# Fitting an antibody Fv to a bacterial transcriptional regulator

The most distinctive residue of this site was an aspartate on a target helix, ringed by hydrogen bonds from a single antibody loop. The target was a transcriptional regulator from Pseudomonadota, and the binder was an antibody Fv. All structures and binding effects here were computed, not measured, and may be mistaken.

Target sequence: MARKTKEESQKTRDGILDAAERVFLEKGVGTTAMADLADAAGVSRGAVYGHYKNKIEVCLAMCDRAFGQIEVPDENARVPALDILLRAGMGFLRQCCEPGSVQRVLEILYLKCERSDENEPLLRRRELLEKQGQRFGLRQIRRAVERGELPARLDVELASIYLQSLWDGICGTLAWTERLRDDPWNRAERMFRAGLDSLRSSPYLLLADA

Starting Fv: VH: QVQLQESGPGLVKPSETLSLTCTVSGFSILFGQWHWVRQAPGKGLEWLGVIGAFGTTRYNTPFTSRLTISVDTSKNQFSLKLSSVTAADTAVYYCARANLGAFKHWGQGTLVTVSS VL: EIVLTQSPDFQSVTPKEKVTITCRASQSERINIHWYQQKPDQSPKLLIKHATDPASGIPSRFSGSGSGTDFTLTINSLEAEDAATYYCQQYYNLLSTFGQGTKLEIK

Binder residues are marked HC (heavy chain) or LC (light chain), and numbering runs sequentially along each chain, not by an antibody scheme.

The aspartate, target D64, initially bonded to the backbone of HC A53 through T56 in CDR-H2. CDR-H1 and CDR-H3 lay along target F67 to V72, while CDR-L3 met target Q10 and D14. Each round was built on, and compared with, the working design, meaning the best variant so far.

## The heavy-chain loops

Round 1 combined HC F27I and HC G52R. The phenylalanine had rested on target V72, and the glycine had grazed target D64. The pair left the Fv a weaker predicted binder and was dropped. No reliable pose emerged, though arginine may have been too large for the space beside the aspartate.

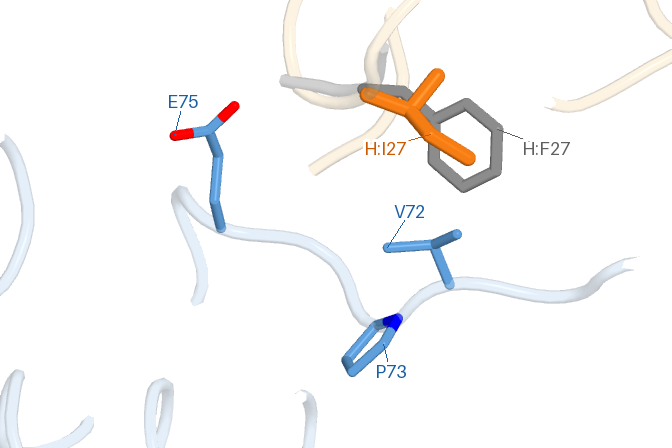
HC F27I overlaid on the earlier pose, with the old side chain gray, the new one orange, and target V72, P73 and E75 blue. Throughout, dashed lines are the polar contacts of just the one model drawn; the text follows the consensus of the predictions, so the two can differ.

Round 2 paired HC A53Y with HC N99L. The alanine's backbone had bonded to target D64 and R125, while the asparagine had bonded to the target I70 backbone and touched E71. Introducing both lowered predicted binding. The complex could not be modelled with confidence, so crowding by tyrosine and loss of the asparagine's bond both remained possible causes.

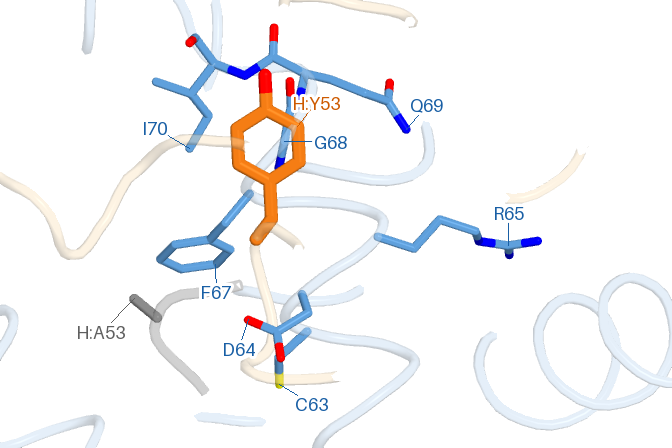
HC A53Y overlaid on the earlier pose, beside target C63 through I70.

Round 3 tried HC Q33N and HC A98S, where the glutamine had lain against target G68 and the alanine had just reached it. After these substitutions, computed affinity was about the same, and the starting design stayed. The asparagine only brushed target D64 and G68, and the serine made no lasting contact, suggesting that neither original contact contributed much.

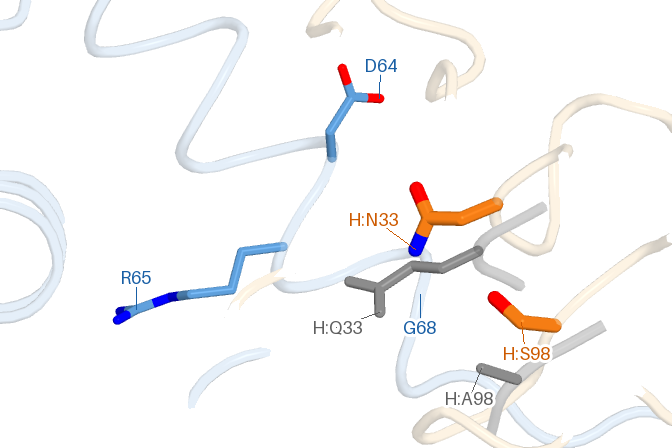
HC Q33N and HC A98S with target D64, R65 and G68.

## CDR-L3 and the target's N-terminal helix

Round 4 made one substitution, LC N93D. The asparagine had bonded to the backbone of target Q10 and leaned on D14. The predicted effect on binding was favorable, and this variant became the working design. The aspartate still bonded to target Q10 and added a salt bridge to target R13, the likeliest source of the gain. Elsewhere, HC N99 and HC K104 picked up polar contacts with target E71.

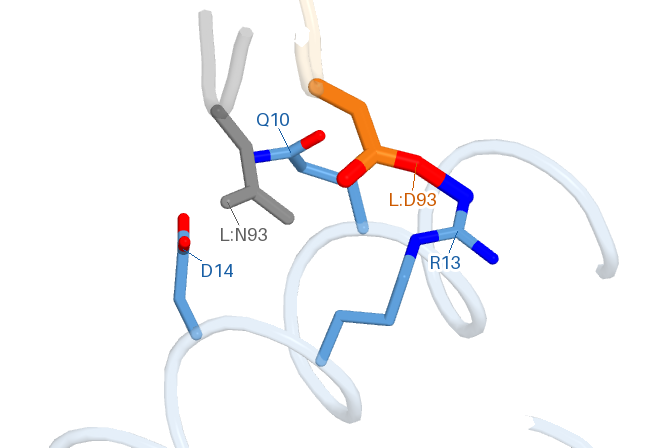
LC N93D with target Q10, R13 and D14.

## Along the target from D64 to V72

Round 5 combined HC T56V and HC N99E. The threonine had touched target A61 and held D64 through both backbone and hydroxyl. The asparagine had bonded to target E71 and the backbone of G68 and I70. The predicted consequence was greatly weakened binding, with no dependable pose. Valine resembles threonine in shape but lacks its hydroxyl, a plausible cause that this pair alone could not establish.

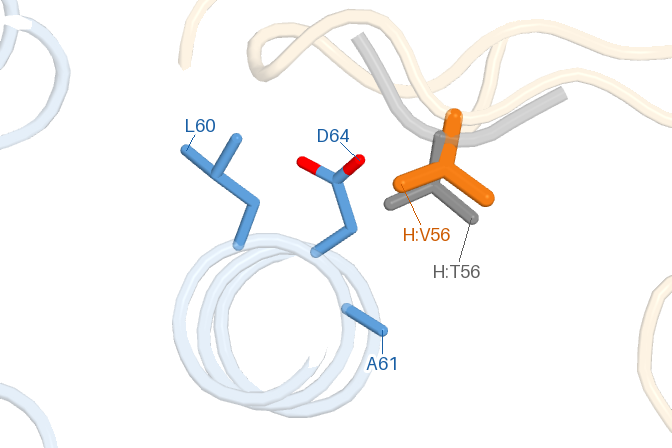
HC T56V with target L60, A61 and D64.

Round 6 changed that threonine again, as HC T56R, alongside HC G32L, where the glycine had shared a backbone hydrogen bond with target F67. With these substitutions, affinity was expected to fall sharply. There was no trustworthy structure to inspect, but a long arginine probably could not reproduce the hydroxyl's close bond to target D64, despite its complementary charge.

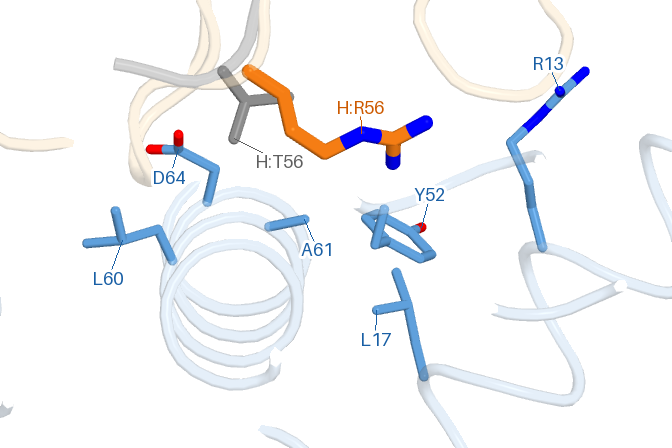
HC T56R overlaid on the earlier pose, near target R13, L60, A61 and D64.

Round 7 replaced the hydrogen-bonding CDR-H3 asparagine through HC N99M and added LC S28Y, at a serine that had skimmed target E7. This left an about equally good predicted binder, and neither substitution was kept. Methionine settled against target Q69 and E71, the tyrosine found no steady partner, and LC R30 lost its salt bridge to target D14. Packing may have offset the missing polar contacts.

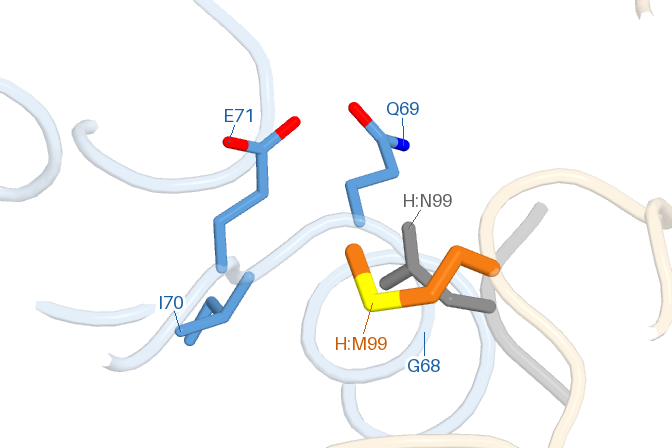
HC N99M with target G68, Q69, I70 and E71.

Round 8 applied HC N99E to the same asparagine, together with LC D93N, which removed the aspartate bridging to target R13. Introducing them raised predicted binding, and both were carried forward. The glutamate bonded to the target V72 backbone, perhaps outweighing its closeness to the like-charged target E71. This design differed from the start only by HC N99E, so the glutamate appeared helpful, pointing to HC T56V as the trouble in round 5.

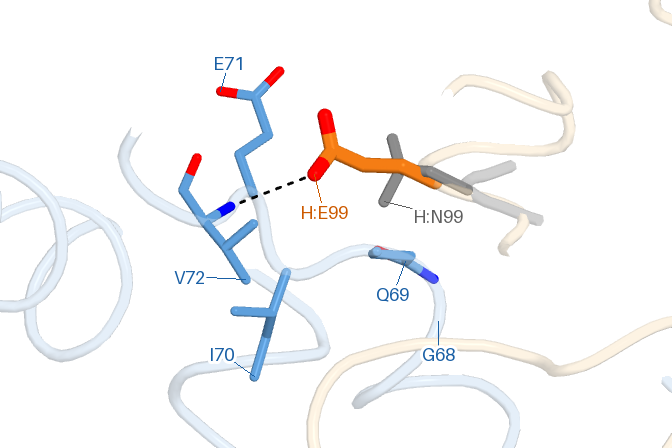
HC N99E with target G68 through V72.

## The tip of CDR-H2

Round 9 combined HC G52K, beside target D64, with HC F54Y. The phenylalanine had nestled among target L60, C63, D64, F67 and R125. Afterward, predicted affinity was far lower, and no convincing pose was found. Lysine may have crowded the loop, or the tyrosine hydroxyl may have suited the largely nonpolar pocket poorly.

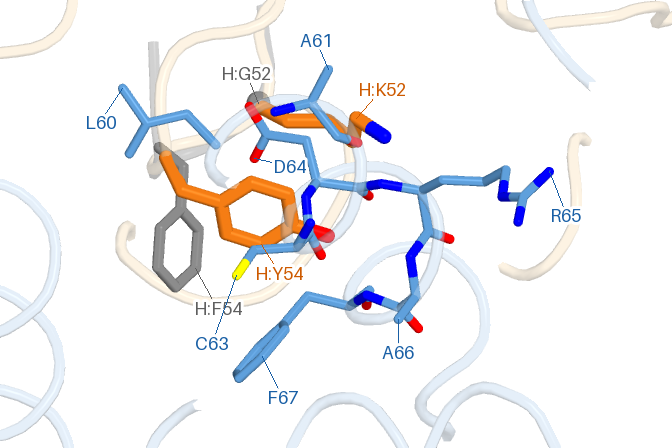
HC F54Y and HC G52K overlaid on the earlier pose, near target L60, C63, D64 and F67.

Round 10 paired HC A53L with HC T56V, altering two residues that had bonded to target D64. The computed effect was strongly unfavorable. The binding geometry was uncertain, but the result fitted a need for the threonine hydroxyl, with leucine's bulk possibly adding to the cost.

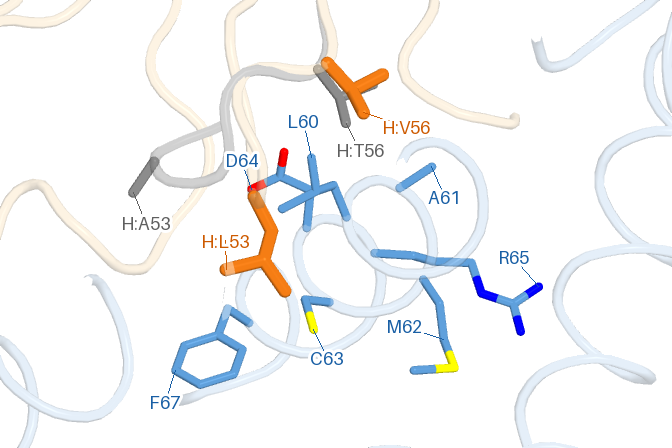
HC A53L and HC T56V overlaid on the earlier pose, near target L60 through R65 and F67.

Round 11 tried HC F54S at the pocket-filling ring and HC R58K at an arginine close to the similarly charged target R13. The consequence was much weaker predicted binding, without a credible pose. Because lysine preserved the charge, losing the ring's packing seemed the likelier cause.

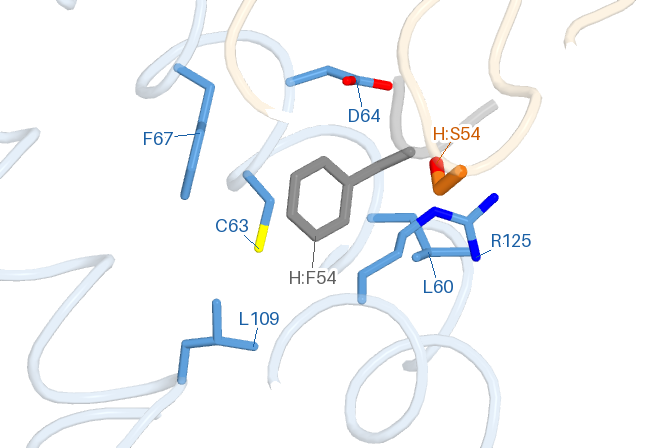
HC F54S overlaid on the earlier pose, among target L60, C63, D64, F67, L109 and R125.

## Around the central pocket

Round 12 combined HC L100T with LC N93D. The leucine had touched target Q69 and E71 and shared a backbone bond with G68, while the asparagine had bonded to target Q10. With this pair, affinity was expected to increase, and both joined the working design. Threonine kept the target G68 and Q69 contacts, and aspartate regained the bridge to target R13 despite nearby D14. That echoed round 4, although the threonine's share was not isolated.

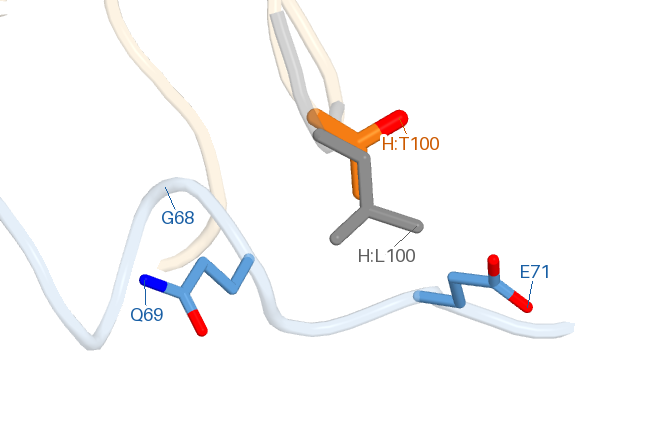
HC L100T with target G68, Q69 and E71.

Round 13 introduced HC G26L and HC G52A, at glycines lightly touching target E75 and D64, respectively. They left the Fv a weaker predicted binder and were discarded. Leucine made no consistent contact. Alanine pressed against target D64, and HC A53 lost its backbone bonds to target D64 and R125, suggesting that even a methyl group could disturb this loop.

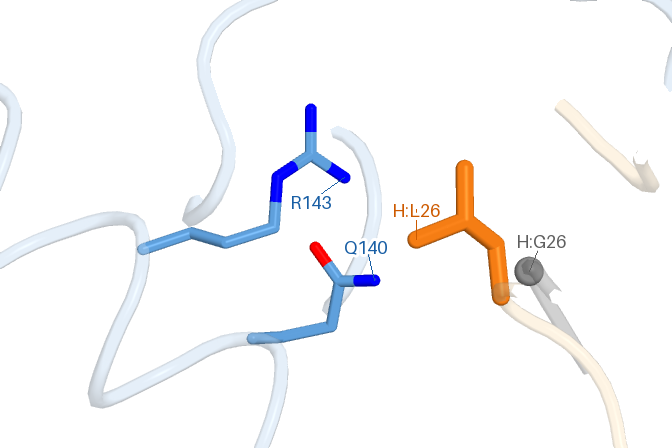
HC G26L near target Q140 and R143, with the old binder overlaid on the new pose.

Round 14 paired HC G32L with HC E99N. By then the glycine only grazed target F67 and G68, and the glutamate bonded to the target V72 backbone beside E71. Introducing both raised predicted binding, and they were kept. Both new side chains lay against target V72, and asparagine retained the backbone bond without the charge repulsion. Either could have helped, although HC L30 and HC F31 lost some packing. The leucine's acceptance here also made HC T56R the likelier problem in round 6.

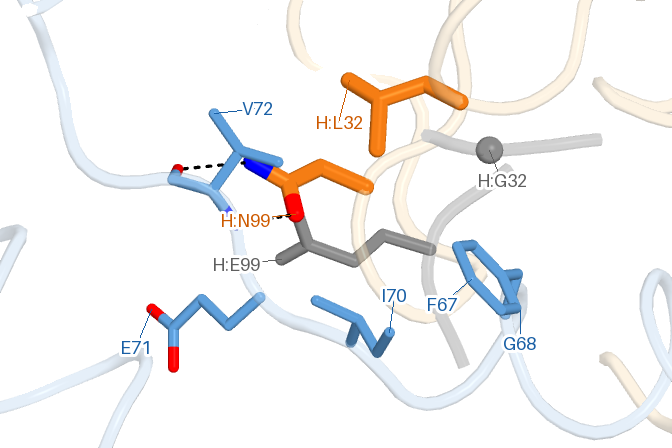
HC E99N and HC G32L with target F67, G68, I70, E71 and V72.

## The whole interface

The round 14 design was the best overall, with far better predicted binding than the start. It carried HC G32L, HC L100T and LC N93D.

Final Fv: VH: QVQLQESGPGLVKPSETLSLTCTVSGFSILFLQWHWVRQAPGKGLEWLGVIGAFGTTRYNTPFTSRLTISVDTSKNQFSLKLSSVTAADTAVYYCARANTGAFKHWGQGTLVTVSS VL: EIVLTQSPDFQSVTPKEKVTITCRASQSERINIHWYQQKPDQSPKLLIKHATDPASGIPSRFSGSGSGTDFTLTINSLEAEDAATYYCQQYYDLLSTFGQGTKLEIK

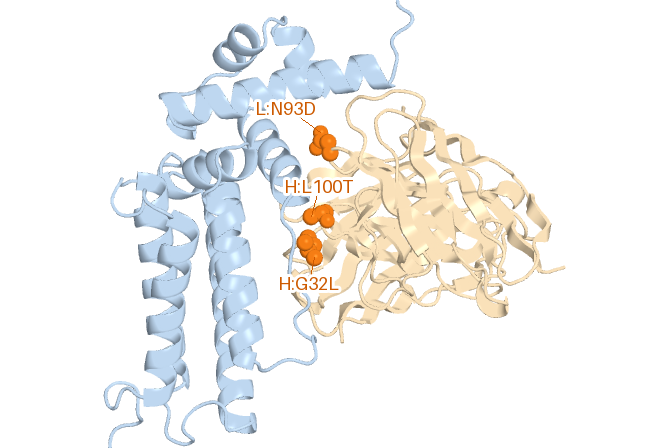
The final complex, with the target pale blue, the binder pale orange, and side chains that differ from the start as orange spheres.

The predictions favored an undisturbed CDR-H2 around target D64: glycine at HC 52, a small residue at HC 53, phenylalanine filling the pocket at HC 54, and a threonine hydroxyl at HC 56. They also favored aspartate at LC 93 opposite target R13. Near target V72, the best design used nonpolar side chains at HC 27, 31 and 32 and a neutral hydrogen-bonding residue at HC 99, a position that also tolerated methionine and glutamate. HC 100 accommodated leucine or threonine.

They argued against adding bulk at HC 52 or 53, altering the HC 54 ring, or removing the HC 56 hydroxyl. Each of those changes was tested only alongside another substitution, but every variant containing one was predicted to bind less well.